Nanobody variants against the bacterial sulfur reduction protein DsrE

Target, DsrE: MAKKKILSVLSHTEYGNLEDSDIGLFASAFAPVAGSQVTILLAGDAVNYGVRGQEGTGIEIAGGKVQPGFLIETDIRSVQQANIPVYAFTEDLAERGIEASELVEGIETISRKEYGRFVDRFDTVWNW

Starting nanobody, numbered sequentially rather than by an antibody scheme: EVQLVESGGGLVQAGGSLRLSCVASGIGSNLNNAAWYRQPPGNERDWVATIFGHRTFYADSVKGRFTVSRDNAKNTLYLQMNSLEPEDTATYYCWDYATQIWGQGTLVTVSS

Co-folded model of the target and the binder:
């Protein structure tokens, strides 16, 4: 049986909460267990997830220690390590002044003009 | 060949604790991205907890009671289960995202 192909489109960022780094990103990572193949597409403000050196909210520990934030790029690298390809819209990167060379290695770019053909490769689209 | 072997299951009274282990061996299995699932008797396999890089995630039913962790030196994934309830009775499975391999499972029975 062919695996279900899911495109997970992330359009929003939620790095303001320690417990919720980004539910769309990590819900996407869980889909392969159900026999699905997931691809992630970063859109809008979520293209920032792909930029190296971005920091999320830190963890505060009782007893006086404050842990620094985590690097958002490690979330993307973990997703890639789970065999989930990551794409970003070229136009959305350009609107935010982000060069392709600033992205985590392995992130591919796609033009919004290509989205219709791109989406046709998938059985289901999730929007976050 | 990649193998995942779960252990640590058994019979425990409600309110008790258990620690499950999942040892990975073979090329490509590093448990950086791994999960625990459980299959209650007569039911489908349900997600329990995930370690994904430096992050951990939990099903609502186990938040605050279960903790997933990893020992990279031993290539071992752990599930610490506290305040166990009869509803936690299930066969617990380890899953490796990189290799997409399941372990054979370890049975946990929580008696009232």

All structures and binding changes here are computational predictions, not measurements.

1. Phe52Leu + Gly53Ser + Tyr97Gly ranks worse than the starting nanobody, which remains the working design. In that design, Phe52 of CDR2 rests against the target's Phe26, Ala29, Ser78, Val79 and Ala82, while Gly53 only grazes Ser78. Tyr97 of CDR3 covers target Phe30, Val33 and Ala82. The mutant has no reliable placement, so its contacts are unknown, but removing both rings plausibly costs hydrophobic burial.

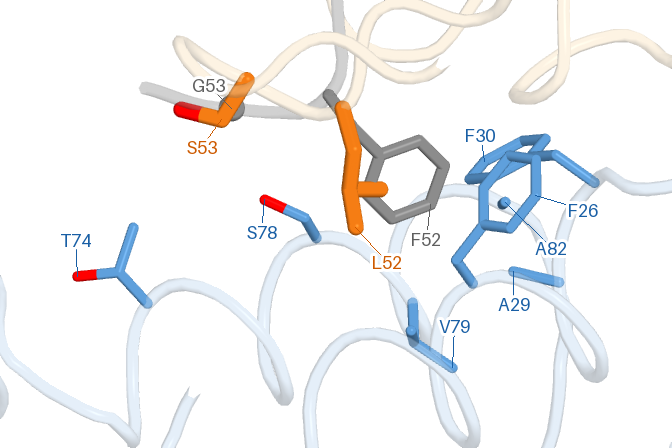
Phe52Leu and Gly53Ser near target Phe26, Ala29 and Ser78, with old side chains in gray, new ones in orange and target residues in blue. Throughout, dashed lines are the polar contacts of just the one model drawn; the discussion ignores those that don't recur across predictions.

2. With Asn32Lys + Tyr97Thr, predicted affinity decreases, and neither swap is kept. Asn32 in CDR1 makes only marginal contact with target Gln81, so Tyr97 has more to lose. Threonine is probably too short to cover the same nonpolar patch, though the binding mode is too uncertain to tell.

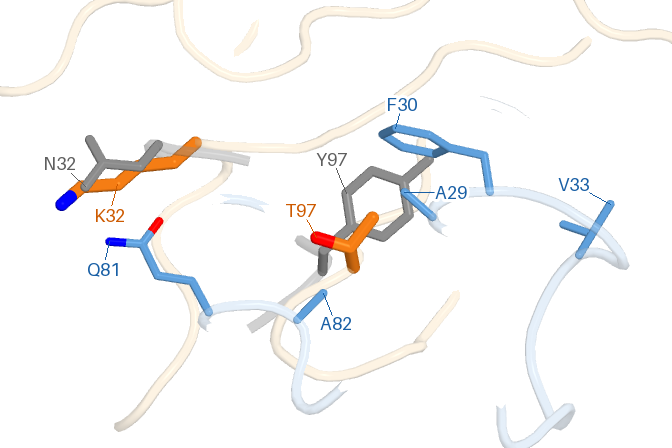
Tyr97Thr and Asn32Lys with target Phe30, Val33, Gln81 and Ala82.

3. Asn33Thr + Tyr97Leu + Ala98Ser is predicted to bind more weakly and is dropped. The binder's Asn33 hydrogen-bonds to the backbone of target Ser78, and the backbone of Ala98 bonds to target Asn83. The mutant does not dock convincingly. Threonine may fall short of Ser78, and leucine, although hydrophobic, lacks the flat face of a ring.

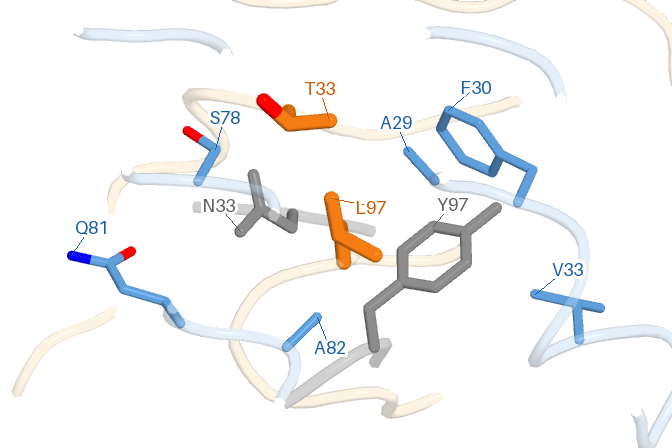
Tyr97Leu and Asn33Thr with target Phe30, Val33, Ser78 and Ala82.

4. Thr50Val + Phe57Asn + Tyr97Phe ranks far better and becomes the working design. In CDR2, position 50 moves its contact from target Phe30 to Val33, and position 57 keeps Phe26 but releases Phe30. Phe97 trades Phe30 for target Pro32 while holding Val33 and Ala82. The binder's Asn32 gains a hydrogen bond to Gln81, and framework Tyr37 gains one to the Val33 backbone. Framework Trp47 reaches Val33 as Trp95 and Trp102 leave it. Removing hydroxyls at 50 and 97 may make this nonpolar surface easier to bury, but no single swap can take the credit.

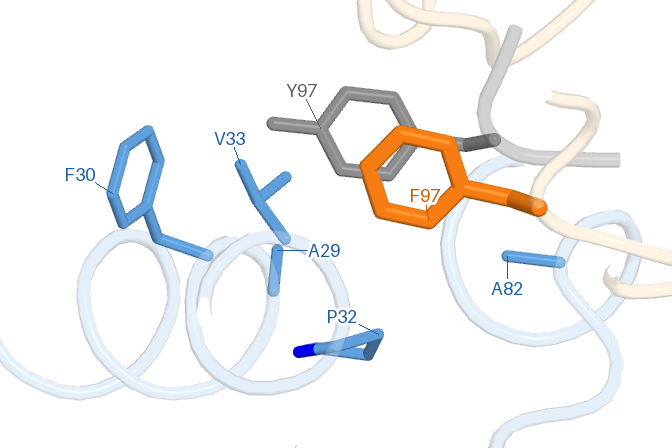
Tyr97Phe among target Ala29, Phe30, Pro32, Val33 and Ala82.

5. The modelled interface deteriorates sharply with Asn32His + Phe97Lys + Gln100Asp, which is discarded. No dependable complex emerges. Lysine puts a charge where Phe97 meets target Pro32, Val33 and Ala82, a likely penalty. The other swaps disturb the hydrogen bonds from Asn32 to target Gln81 and from Gln100 to target Lys3.

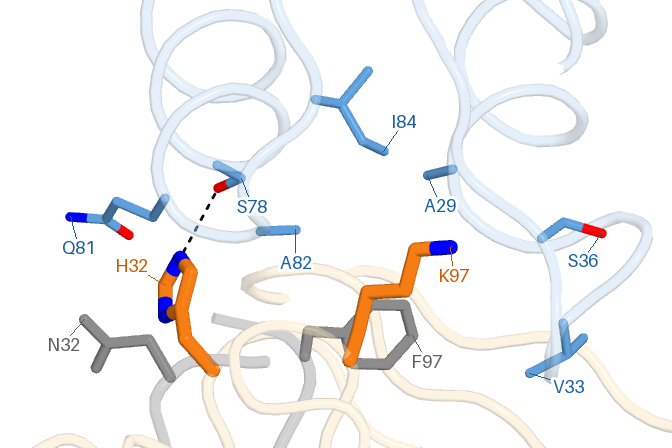
Phe97Lys and Asn32His with target Val33, Gln81 and Ala82.

6. Gly53Asn + Asn57Gly + Phe97Tyr ranks far worse, leaving mutant 4 in place. Its position on the target is unresolved. The swaps add bulk beside target Ser78, remove the side chain touching Phe26 and restore the hydroxyl at 97. The starting nanobody accommodates tyrosine there, so any penalty from it may depend on the surrounding residues.

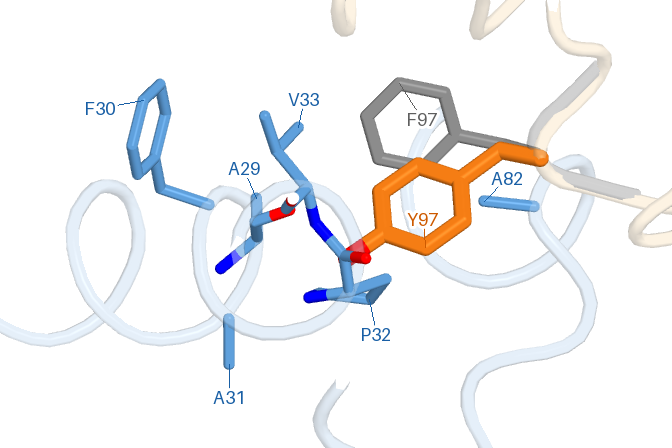
Phe97Tyr near target Pro32, Val33 and Ala82, with the mutant overlaid on the earlier design's pose.

7. Predicted affinity decreases steeply for Asn33Asp + Arg55Lys + Phe97Tyr, and it is set aside. No trustworthy pose is found. Aspartate normally cannot donate the hydrogen bond that Asn33 offers the target's Ser78 backbone. Lysine keeps the charge of CDR2's Arg55 but may not reproduce its salt bridge with target Asp75 or its contact with Ser21. Tyr97 is again a suspect.

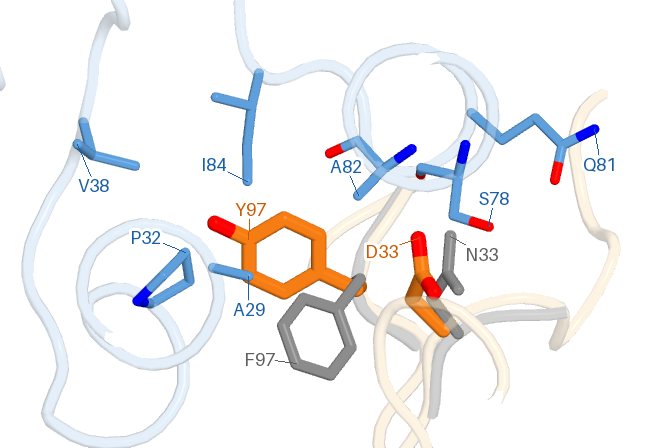
Phe97Tyr and Asn33Asp near target Pro32, Ser78 and Ala82, with the mutant overlaid on the earlier design's pose.

8. Phe52Ser + Gln100Asp is predicted to bind far more weakly and is not adopted. A small polar serine would probably leave a gap against target Ala29, Ser78, Val79 and Ala82, where Phe52 sits. Asp100 could in principle pair with target Lys3, but without a credible pose there is no evidence that it does.

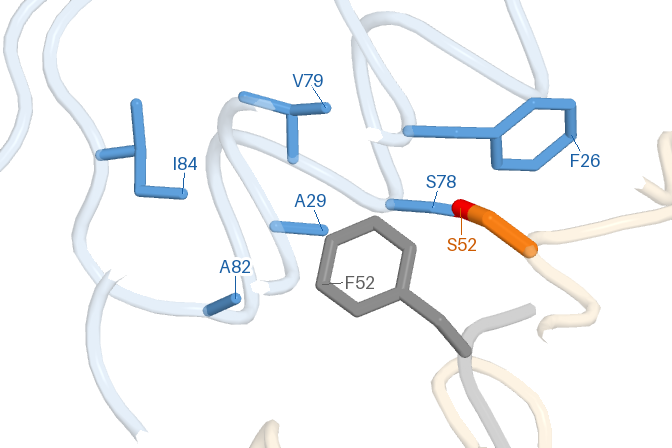
Phe52Ser facing target Ala29, Ser78, Val79 and Ala82.

9. With Ser29Ala + Phe52Ile, the modelled interface improves, and both swaps carry forward. Binder position 29 in CDR1 makes no consistent contact either way, which points toward 52 without proving it. Ile52 keeps target Ala29 and exchanges Ser78, Val79 and Ala82 for Phe26 and Phe30, whose rings may suit a compact branched side chain. Asn57 moves from Phe26 to Phe30, and the Phe97 backbone gains a hydrogen bond to target Asn83. The improvement comes despite Trp47 losing Phe30 and Arg55 losing its salt bridge with Asp75.

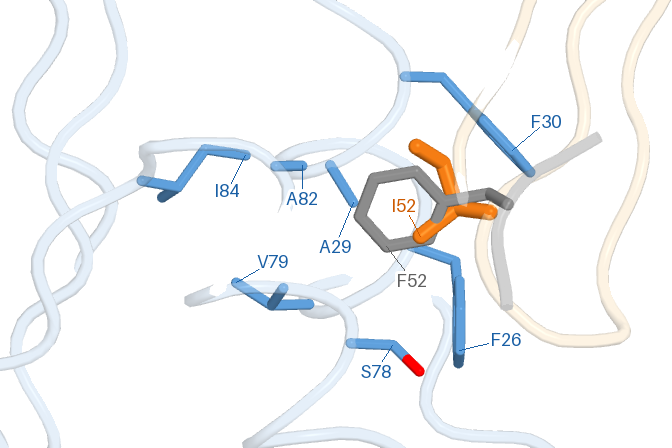
Phe52Ile with target Phe26, Ala29, Phe30 and Ala82.

10. Gly53Glu + Thr56Tyr ranks far worse, so mutant 9 stands. These CDR2 positions merely brush target Ser78 and Phe30, respectively, and their contacts do not explain the loss of a well-defined complex. Glutamate might be repelled by nearby target Asp75, or the loop may not accommodate the larger residues.

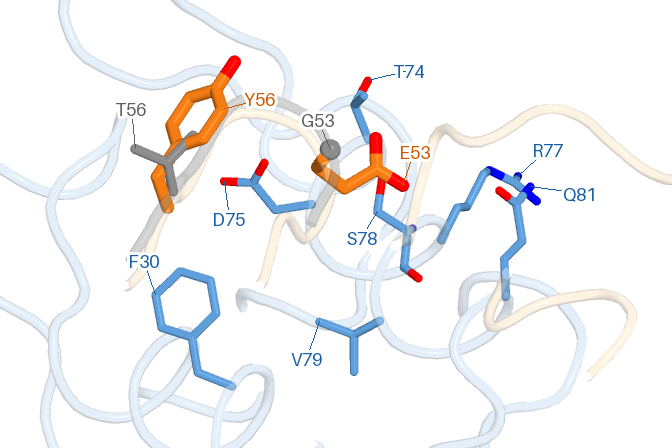
Gly53Glu and Thr56Tyr near target Phe30, Asp75 and Ser78, with the mutant overlaid on the earlier design's pose.

11. Thr56Val + Phe97Tyr + Ala98Thr brings a large decrease in predicted affinity and is rejected. The mutant cannot be placed with confidence. Thr56 only skims target Phe30, as Ala98 does Gln81 and Asn83, whereas Phe97 lies against Val33 and Ala82. Every return to Tyr97 so far fares badly with different companion swaps, which suggests that the hydroxyl is unwelcome in this arrangement.

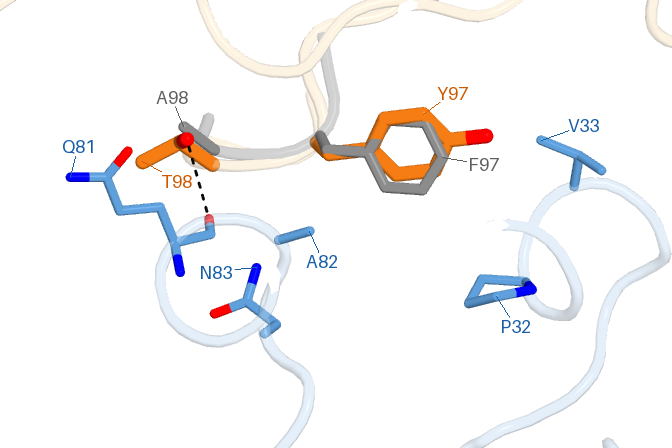
Phe97Tyr and Ala98Thr with target Val33, Gln81, Ala82 and Asn83.

12. The modelled interface deteriorates greatly with Asn33Asp + Arg55Tyr + Asn57Lys, and the working design is unchanged. Arg55 now touches target Phe26 and forms a salt bridge with Asp20, a pairing tyrosine cannot make. Lys57 would bring a charge toward target Phe30, and Asp33 again threatens the bond to Ser78. With no settled pose, any of these could be responsible.

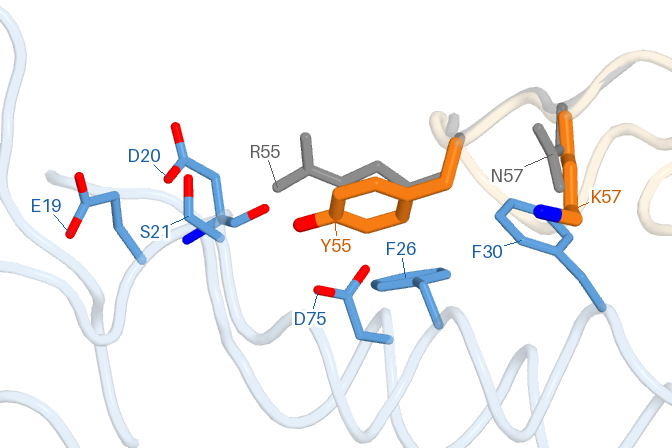
Arg55Tyr and Asn57Lys near target Asp20, Phe26 and Phe30, with the mutant overlaid on the earlier design's pose.

13. Leu31Val + His54Arg + Thr56Ser is predicted to bind more tightly and becomes the working design. His54 in CDR2 scarcely reaches target Asp75. Arg54 forms a salt bridge with it, lies against Phe70 and hydrogen-bonds to the Asp20 backbone, so its length and charge seem well matched to this acidic region. Phe97 also regains target Pro32. Position 31 stays without a consistent contact and 56 still just grazes Phe30, making Arg54 the likeliest source of the gain.

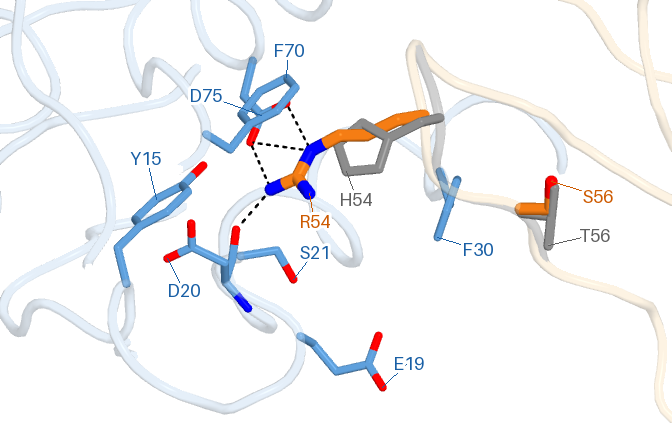
His54Arg and Thr56Ser with target Asp20, Phe30, Phe70 and Asp75.

14. Val50Thr + Asn57Phe ranks far worse and is not kept. These reversions to the starting residues shift the binder. Thr50 loses valine's contacts with target Phe30 and Val33, and Phe57 meets Gly24 instead of Phe30. Ile52 slips from target Ala29 and Phe30 to Ser78, and Trp47 leaves Val33. New contacts from Gln100 to target Lys3 and from Trp102 to Ala34 evidently do not compensate. Phe97 is still present, so the Val50 and Asn57 pair matters in its own right.

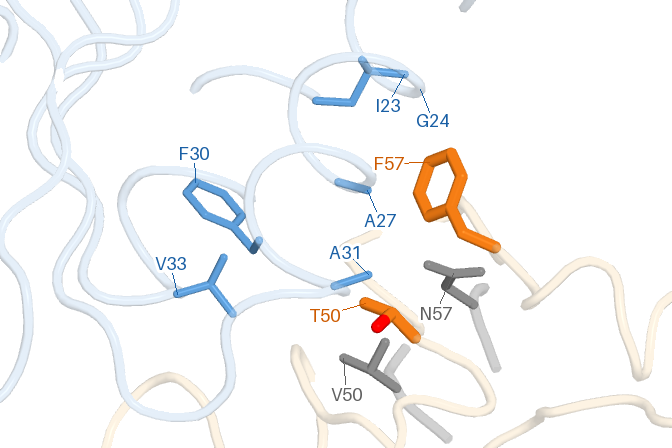
Asn57Phe and Val50Thr with target Gly24, Phe30 and Val33.

15. For Val50Ile + Arg54Pro + Asn57Trp, predicted affinity decreases markedly, and mutant 13 is retained. Ile50 preserves the contacts with target Phe30 and Val33, and Trp57 spans Phe26 and Phe30. Pro54, however, reaches only target Thr74, forfeiting arginine's interactions with Asp20, Phe70 and Asp75. Ile52 gains Ser78 but loses Phe30, and Phe97 loses its bond to Asn83. Arg55 settles against Ser21 and Asp75 without replacing the salt bridge. Proline is the leading suspect, though a bulky residue at 57 may contribute.

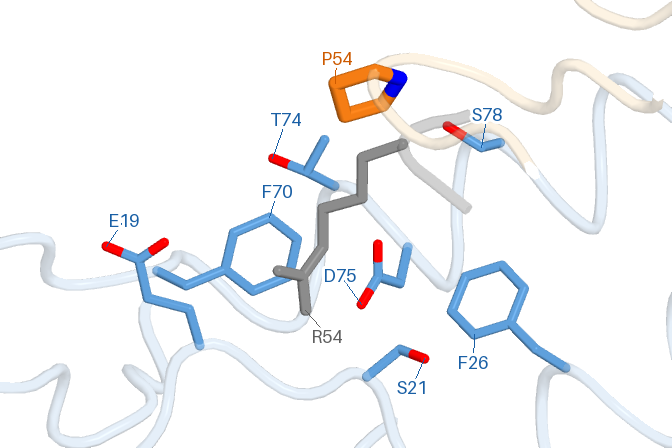
Arg54Pro with target Phe70, Thr74 and Asp75.

16. Asn33Phe + Gly53Gln + Phe97Leu is predicted to bind much more weakly and is dropped. The binder shifts, and Phe33 replaces the hydrogen bond to target Ser78 with packing against Ala29, Ser78 and Val79. Leu97 gains target Ala29 and keeps Pro32 and Ala82, but loses Val33 and the Asn83 bond. Gln53 touches target Ser21 and hydrogen-bonds to Asp75, while Arg54 loses its salt bridge there, perhaps through competition. Asn57 leaves Phe30. Added contacts from Trp47, Arg55 and Trp95 to target Phe30, Ile23 and Val33, respectively, apparently cannot offset these losses.

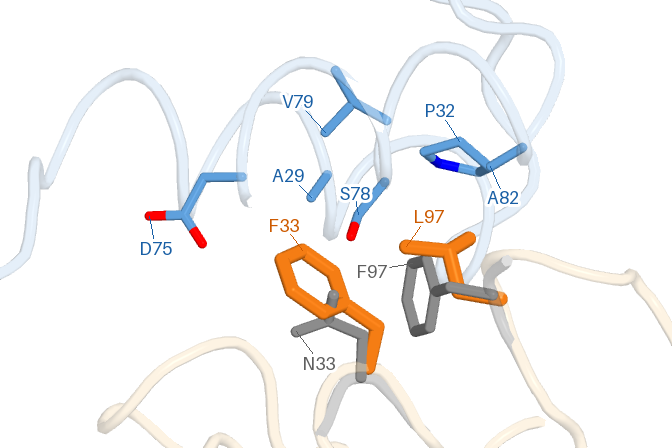
Phe97Leu and Asn33Phe with target Ala29, Pro32, Ser78 and Ala82, with the old binder overlaid on the new pose.

Mutant 13 is the best design overall, ranking far better than the start with a confidently predicted interface. It carries Ser29Ala + Leu31Val + Thr50Val + Phe52Ile + His54Arg + Thr56Ser + Phe57Asn + Tyr97Phe.

Final sequence: EVQLVESGGGLVQAGGSLRLSCVASGIGANVNNAAWYRQPPGNERDWVAVIIGRRSNYADSVKGRFTVSRDNAKNTLYLQMNSLEPEDTATYYCWDFATQIWGQGTLVTVSS

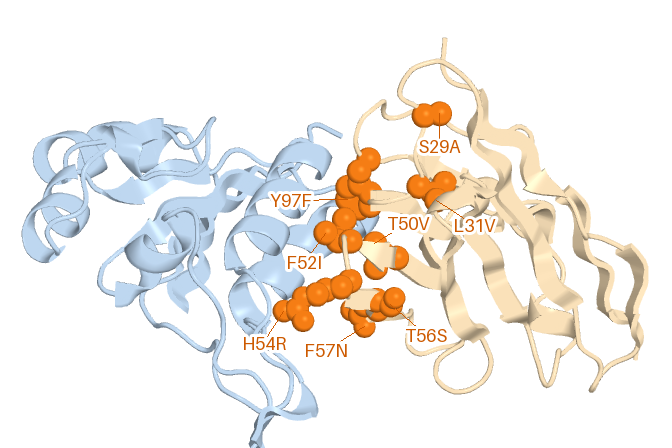
The final complex, with the target in pale blue, the binder in pale orange and side chains that differ from the start as orange spheres.

The predictions favor a binder that covers DsrE's hydrophobic helical surface, from Phe26 through Val33 and across to Ala82. Phenylalanine suits binder position 97, and compact branched side chains suit 50 and 52, as valine and isoleucine. Asn57 sits beside target Phe30, and framework Tyr37 and Trp47 help enclose Val33. Around this core, the preferred design uses Asn33 to bond to the Ser78 backbone, the backbone at 97 and 98 to hold Asn83, Arg54 to engage Asp75, Phe70 and Asp20, and Arg55 to reach Ser21 and Phe26.

The predictions disfavor small, charged or hydroxyl-bearing residues at 97, as well as leucine there. They also argue against serine at 52, proline at 54, large aromatics at 57 and replacing Asn33, Gly53 or Arg55. Every mutant combines swaps, so these preferences are inferences about individual positions, with the most repeated support for Phe97.